The target was the PRC barrel domain of the ribosome maturation factor RimM from Clostridium botulinum, and the binder was a nanobody (VHH). Both chains are numbered sequentially, without an antibody numbering scheme.

Target sequence: EADTHYVVDLVGCMVYDSDNVELGKIFDVISTPSNDVYWIKEPKQLLIPVLKDIVLDINIDNKKIVIKPVRQW

Starting nanobody: QVQLVESGGGLVQAGGSLRLSCAASGRTDGIYAIGWFRQAPGKERESVAAILIRPDSTHYADSVKGRFTISRDNSKNTVYLQMNSLKPEDTAVYYCAAGDYRYVDEDDSYDYWGQGTQVTVSS

A model of the two together, with the target as the first chain:
Amino acid sequence: EADTHYVVDLVGCMVYDSDNVELGKIFDVISTPSNDVYWIKEPKQLLIPVLKDIVLDINIDNKKIVIKPVRQW
Amino acid sequence: QVQLVESGGGLVQAGGSLRLSCAASGRTDGIYAIGWFRQAPGKERESVAAILIRPDSTHYADSVKGRFTISRDNSKNTVYLQMNSLKPEDTAVYYCAAGDYRYVDEDDSYDYWGQGTQVTVSS
């Protein structure tokens, strides 16, 4: 509950991995039966499952999200 | 476990068309993307097209945009690659691949692979 965020606030946030690599902006949030998925469309399409061990930090005020590097998922 | 079976490959003259099919079976609830890759002799395997299971969003390599169309039949767990205006440089073994959350155009994002189907485009 405390970590719930509205889609409108997430779209447009820039996503970085924990090695400070810029991955792209959230284009949309996809609901699935198991978990939400952040969808980055550009520069490369990337699907990020919204799981505690993958999505490390969400800062709506600064429009910044930090994830675990993809190679470590 | 997921099994992928490609079909539809063959020999075609330049300018012609082929439709590849990829039938998925087994436990597919963890599969989020289906992609087509190809590998020509002496070259690295490359992404051709991919489709997201939800939503219906597609990705195409620049070399095939406007000529190839990926689509999905939800009722059959089958993904199709319609290949039009084929060129000799499209000659390759085409692989269907399935994976979960990662980069849709990178082969290491895909956990399950078919055996491949040969496409040969004669000039």

The site spanned several strands of the target, their adjoining loops and the helical residue Val70. In the starting complex, the nanobody's CDR3 ran along the target segment from Lys44 to Pro49, CDR2 covered the target's Ile30, Trp39 and Leu47, and CDR1 met its Thr32. All structures and binding effects here were model predictions, and experiments might show otherwise. Each variant was made from the working design, the best obtained up to that point, and compared with it.

## Variant 1: Y103M

In this binder, Y103M was predicted to reduce binding greatly. Tyr103 of CDR3 had rested against the target's Lys44, Leu46 and Val70, whereas with methionine the nanobody could not be placed reliably. A broad, rigid ring probably filled this largely nonpolar spot better than a narrow, flexible chain. The starting sequence remained the working design.

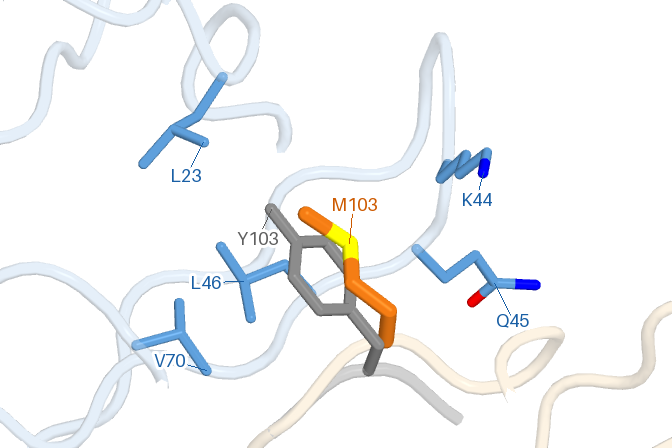
Y103M beside the target's Lys44, Leu46 and Val70, with the old side chain in gray, the new one in orange and target residues in blue. In every panel, a dashed line is a polar contact in that particular model; a bond that most other predictions lack is treated as absent in the text.

## Variant 2: D100S

Judged against the working design, D100S conferred much improved predicted binding. Asp100 of CDR3 had made no persistent contact, and serine only grazed the target's Leu47. Elsewhere, the binder's Glu106 lost its packing against the target's Lys44. These contacts did not explain the gain, although removing a negative charge near a hydrophobic surface may have helped. D100S was carried forward.

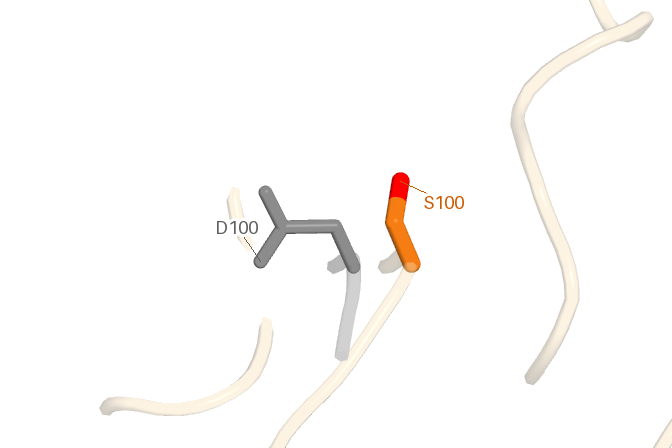
D100S, with no target residue near enough to be drawn.

## Variant 3: R102G

R102G gave a probable improvement in modelled binding. Arg102 of CDR3 had lain against the target's Val70 and Trp73 and hydrogen-bonded to the backbone of the latter. Glycine gave up these contacts but kept the main-chain hydrogen bond with the target's Leu47. The side chain was therefore dispensable, and glycine may have let the loop settle more easily against the strand. R102G joined the working design.

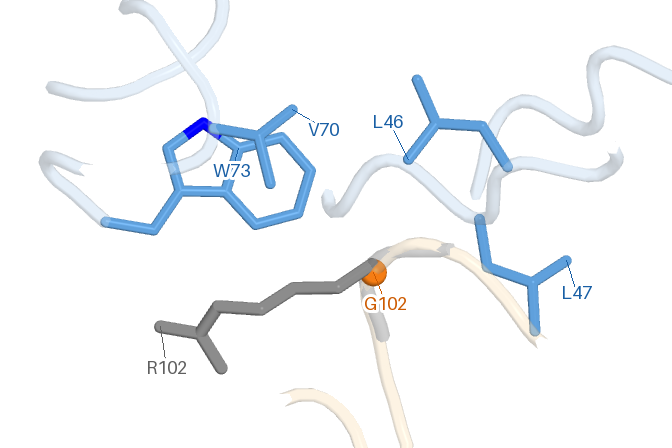
R102G with the target's Leu46, Leu47, Val70 and Trp73.

## Variant 4: D105E

In this binder, D105E did not appreciably alter predicted binding. Asp105 of CDR3 had formed a salt bridge with the target's Lys44. The longer glutamate preserved it and added some packing against the same lysine, suggesting that either acid could reach this flexible partner. Aspartate was retained.

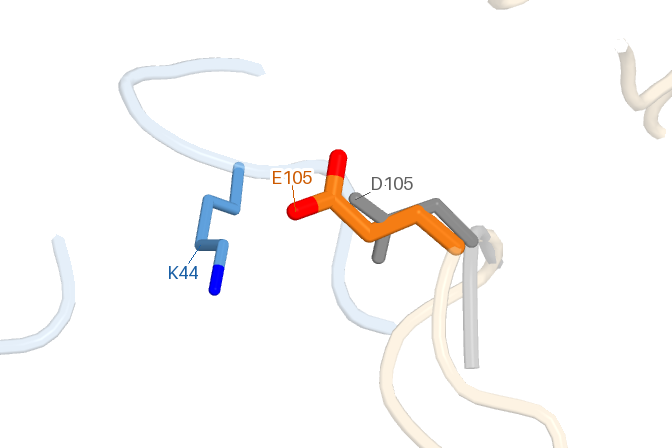
D105E and the target's Lys44.

## Variant 5: Y101G

Relative to the working design, Y101G conferred diminished binding in the model. Tyr101 of CDR3 had hydrogen-bonded to the target's Asn35 while nestling against its Val37, Pro49 and Trp73. Glycine only skimmed the target's Leu47, Pro49 and Trp73. Loss of both the ring's nonpolar surface and the hydrogen bond was the likely cause, and tyrosine was kept.

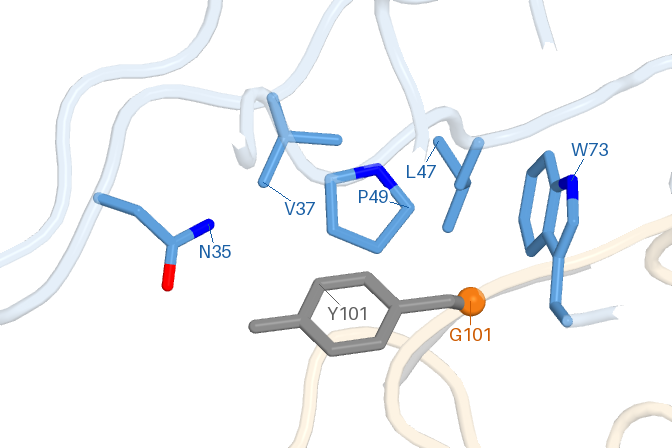
Y101G among the target's Asn35, Val37, Pro49 and Trp73.

## Variant 6: Y32M, S57Q and Y101R

Together, Y32M, S57Q and Y101R probably made no difference to modelled binding. In CDR1, Met32 lost the tyrosine's hydrogen bond to the target's Thr32, but still touched that residue and Val37 and also reached Ile30. In CDR2, Gln57 stayed against the target's Trp39 without the serine's hydrogen bond to Gln45.

In CDR3, Arg101 exchanged the target's Asn35 and Val37 for a hydrogen bond to the Trp73 backbone, while remaining against Pro49 and Trp73. The binder's Val104 also gained contact with the target's Leu47. Gains and losses may have cancelled, and none of the replacements was adopted.

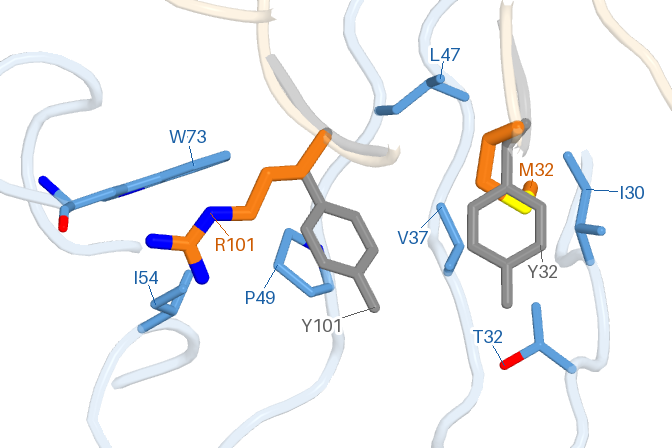
Y101R and Y32M with the target's Ile30, Thr32, Val37, Pro49 and Trp73.

## Variant 7: Y32N, A33V and P55V

In this binder, Y32N, A33V and P55V were jointly predicted to boost binding. In CDR1, Asn32 only brushed the target, giving up the tyrosine's hydrogen bond to Thr32 and its packing against Thr32 and Val37. Val33 sat against the target's Leu47, which alanine had scarcely reached.

In CDR2, Val55 covered the target's Ile30 and Trp39 as proline had, and the neighboring Arg54 gained contact with the target's Thr32. The two loops may have fitted the surface better as a whole, but this variant could not apportion the credit. All three replacements entered the working design.

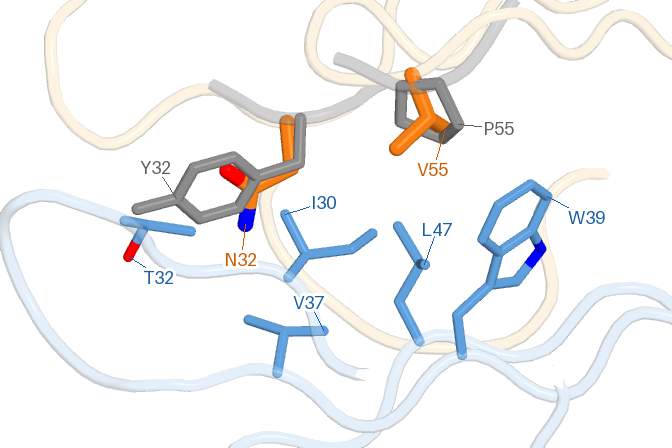
Y32N and P55V with the target's Ile30, Thr32, Val37 and Trp39.

## Variant 8: V33A

Judged against the working design, V33A conferred no real change in predicted binding. Restoring alanine reduced the contact with the target's Leu47 to a glancing one. The valine's extra packing thus appeared unnecessary, and the preceding gain more likely arose from Y32N, P55V or both. Val33 nevertheless stayed in the working design.

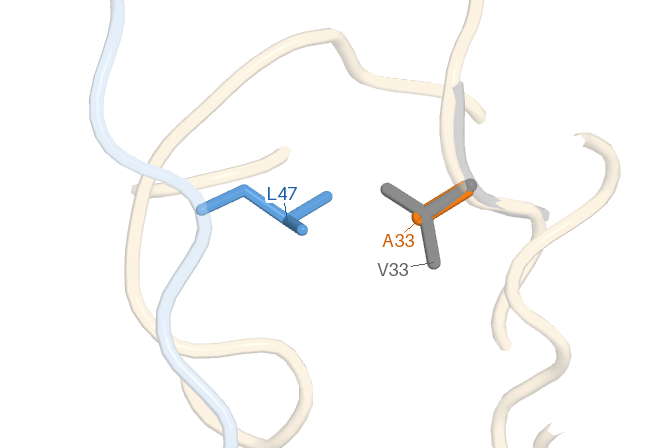
V33A and the target's Leu47.

## Variant 9: V55I

For V55I, the predicted effect on binding was about neutral. Isoleucine lay against the target's Ile30 and Trp39 just as valine had. Both side chains are branched and hydrophobic, and the additional carbon found no new partner. Valine was retained.

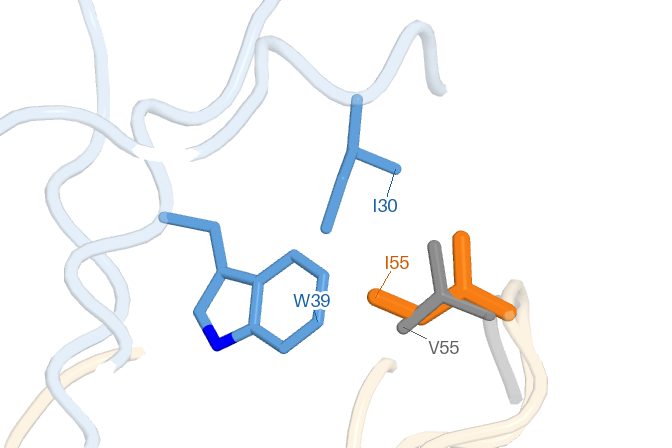
V55I against the target's Ile30 and Trp39.

## Variant 10: L52V, S100A and D108E

In this binder, L52V, S100A and D108E together left predicted binding essentially unaltered. The shorter Val52 of CDR2 kept the leucine's contact with the target's Leu47 but no longer reached Trp39. In CDR3, Ala100 grazed the target's Leu47 as serine had, and neither acid at position 108 engaged the target consistently. These conservative replacements seemed tolerable as a set, but were not adopted.

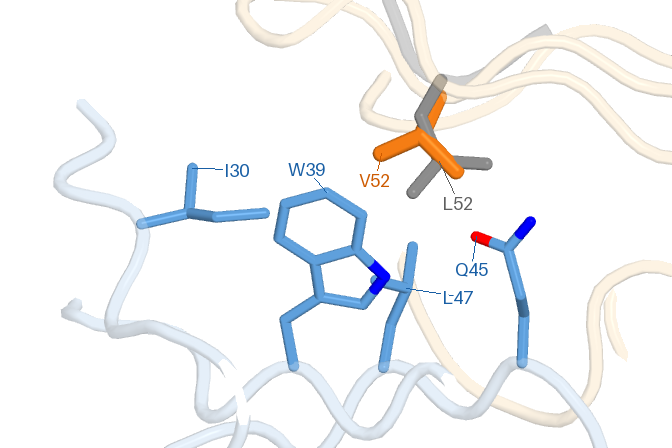
L52V with the target's Ile30, Trp39, Gln45 and Leu47.

## Variant 11: Y101Q

Compared with the working design, Y101Q conferred weaker predicted binding. The binder's Gln101 lay against the target's Val70 and Arg71, abandoning the tyrosine's hydrogen bond to Asn35 and its contacts with Val37, Pro49 and Trp73. Glutamine can form hydrogen bonds, but presumably offered too little nonpolar surface to hold this patch. Tyr101 was kept.

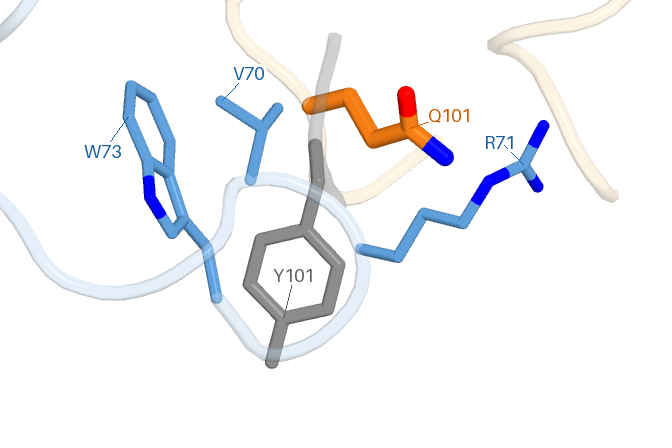
Y101Q with the target's Val70, Arg71 and Trp73, shown with the old binder superimposed on the new pose.

## Variant 12: V55M, S100W and Y103M

V55M, S100W and Y103M in combination gave a probable impairment of modelled binding. The binder's Met55 added the target's Leu47 to its contacts with Ile30 and Trp39, while Trp100, despite its bulk, still only skimmed Leu47. The binder's Met103 kept the target's Leu46 but lost Lys44 and Val70.

Elsewhere, the binder's Leu52 gained the target's Gln45, and its Val33 lost the target's Leu47. Y103M was the likeliest cause given its earlier effect alone, although the other replacements may have contributed. The working design was unchanged.

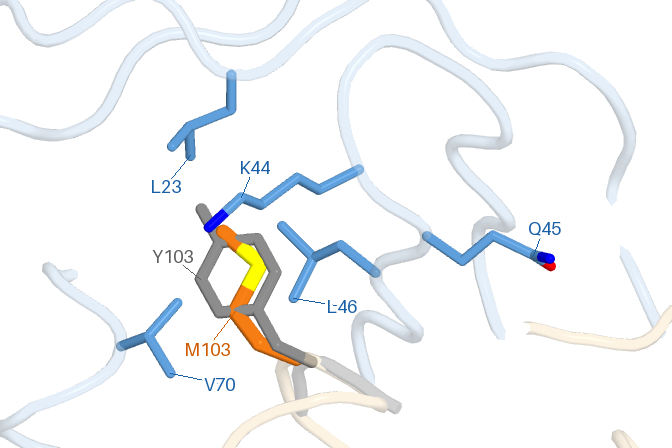
Y103M with the target's Leu23, Lys44, Leu46 and Val70.

## Variant 13: G30A, L52Q and R54P

In this binder, G30A, L52Q and R54P together were predicted to reduce binding. Position 30 of CDR1 made no lasting contact as either glycine or alanine. In CDR2, Gln52 kept the target's Trp39 and Leu47, added Ile30 and hydrogen-bonded to Trp39.

Pro54, however, lost the arginine's contacts with the target's Ile30 and Thr32, and the binder's Val55 also came away from Ile30. Proline may have distorted the loop, or glutamine may have been too polar for this hydrophobic surface; the two effects could not be separated. The set was discarded.

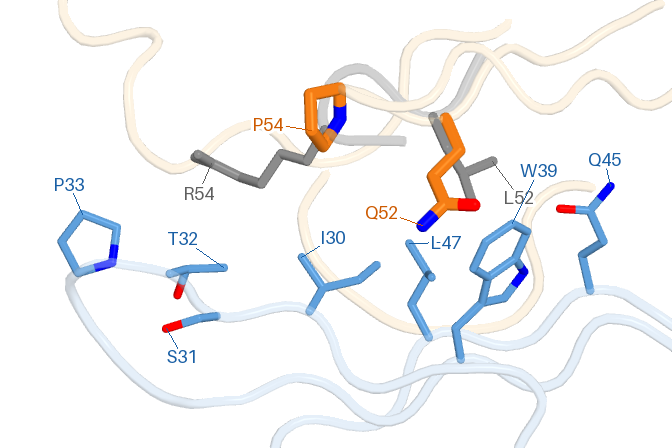
L52Q and R54P with the target's Ile30, Thr32, Trp39 and Leu47.

## Variant 14: V55L

Against the working design, V55L conferred no clear change in computed binding. Leucine covered the target's Ile30 and Trp39 as valine had, and the binder's Leu52 picked up contact with the target's Gln45. As with isoleucine, the patch seemed indifferent to the exact branching of an aliphatic side chain. Val55 remained.

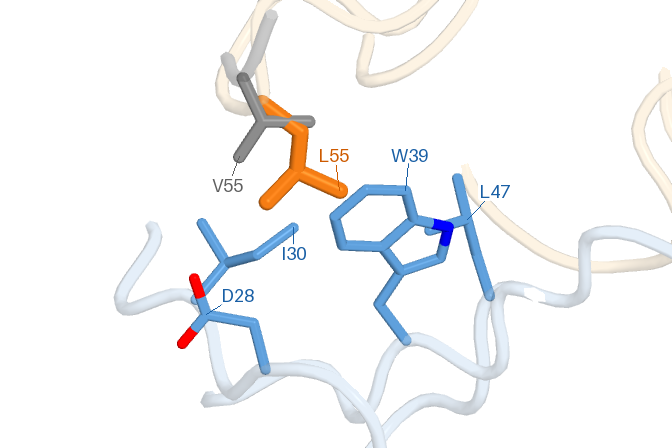
V55L with the target's Asp28, Ile30, Trp39 and Leu47.

## Variant 15: V33F

V33F probably had little effect on predicted binding. Phenylalanine rested on the target's Leu47 as valine had, without reaching further partners. Because alanine had also performed similarly, this CDR1 position appeared to accept a wide range of nonpolar sizes. Valine was kept.

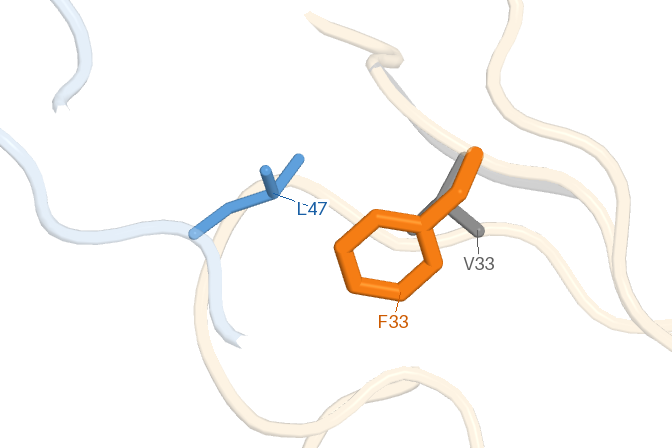
V33F beside the target's Leu47.

## Variant 16: D29M

In this binder, D29M was not expected to alter binding appreciably. Asp29 of CDR1 had only brushed the target's Pro33, whereas methionine settled against it. This loop contact was probably too peripheral to contribute much, and the replacement was not carried forward.

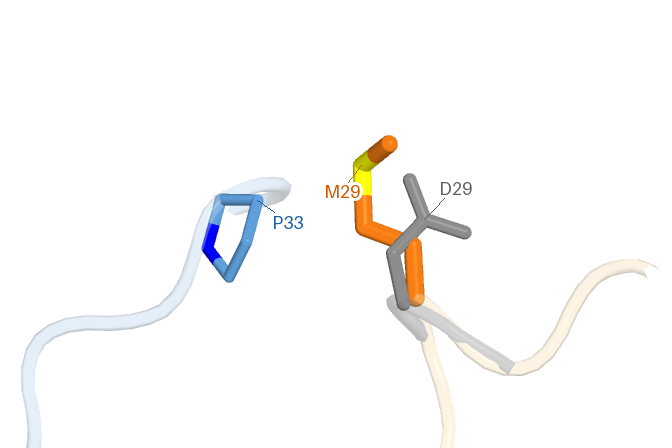
D29M and the target's Pro33.

## Variant 17: S57G, S100I and Y101G

Judged against the working design, S57G, S100I and Y101G conferred greatly diminished predicted binding. The nanobody shifted on the target. Its Gly57 lost the serine's contacts with the target's Trp39 and Gln45, its Ile100 lay against the target's Arg71, and its Gly101 only grazed the target's Val70 and Trp73.

The binder's Leu52 moved from the target's Trp39 toward Val37 and Pro49, its Arg54 moved from the target's Ile30 to Leu51, and its Val33 left the target's Leu47. Y101G had been unfavorable alone, and the accompanying replacements may have further loosened the original pose. None was adopted.

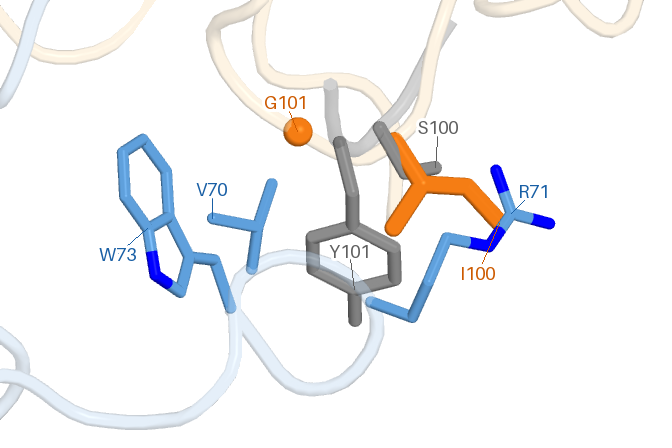
Y101G and S100I with the target's Val70, Arg71 and Trp73, shown with the old binder superimposed on the new pose.

## Final design and preferences of the target

The best design was variant 7, which differed from the start by Y32N, A33V, P55V, D100S and R102G. Its predicted binding was far better than that of the starting nanobody, and its interface was modelled with confidence.

Final sequence: QVQLVESGGGLVQAGGSLRLSCAASGRTDGINVIGWFRQAPGKERESVAAILIRVDSTHYADSVKGRFTISRDNSKNTVYLQMNSLKPEDTAVYYCAAGSYGYVDEDDSYDYWGQGTQVTVSS

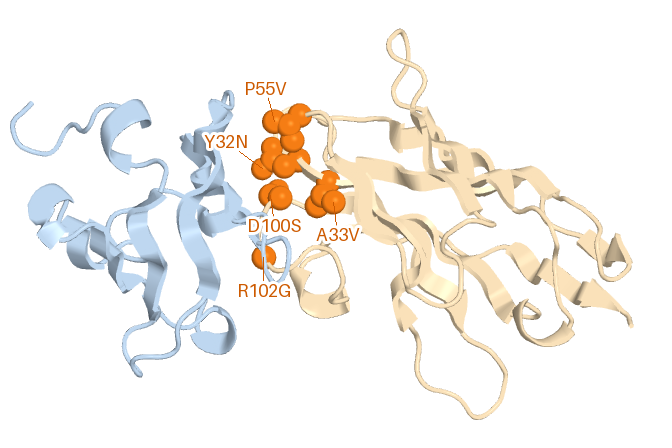
The final complex, with the target in pale blue, the binder in pale orange and the side chains that differ from the start as orange spheres.

The predictions favored a CDR3 whose Gly102 and Val104 formed main-chain hydrogen bonds with the target's Leu47 and Gln45, respectively, and whose tyrosines covered the nearby nonpolar patches. The binder's Tyr101 served the target's Asn35, Val37, Pro49 and Trp73, and its Tyr103 served the target's Lys44, Leu46 and Val70. Small, uncharged residues were preferred at binder positions 100 and 102. Acids at binder positions 105 and 106 paired with the target's Lys44, with aspartate and glutamate about equivalent at 105.

In CDR2, the favored design placed Leu52 and Val55 over the target's hydrophobic Ile30, Trp39 and Leu47, and isoleucine or leucine served equally well at 55. The binder's Arg54 lay against the target's Ile30 and Thr32, while its Ser57 and the backbone of its Thr58 hydrogen-bonded to the target's Gln45. CDR1 was more permissive, and added packing at positions 29 and 33 brought no predicted benefit.

The predictions disfavored glycine or glutamine at binder position 101, methionine at 103, aspartate at 100 and arginine at 102. Proline at 54 and bulky residues at 100 appeared only in unfavorable combinations, so the evidence against them was weaker.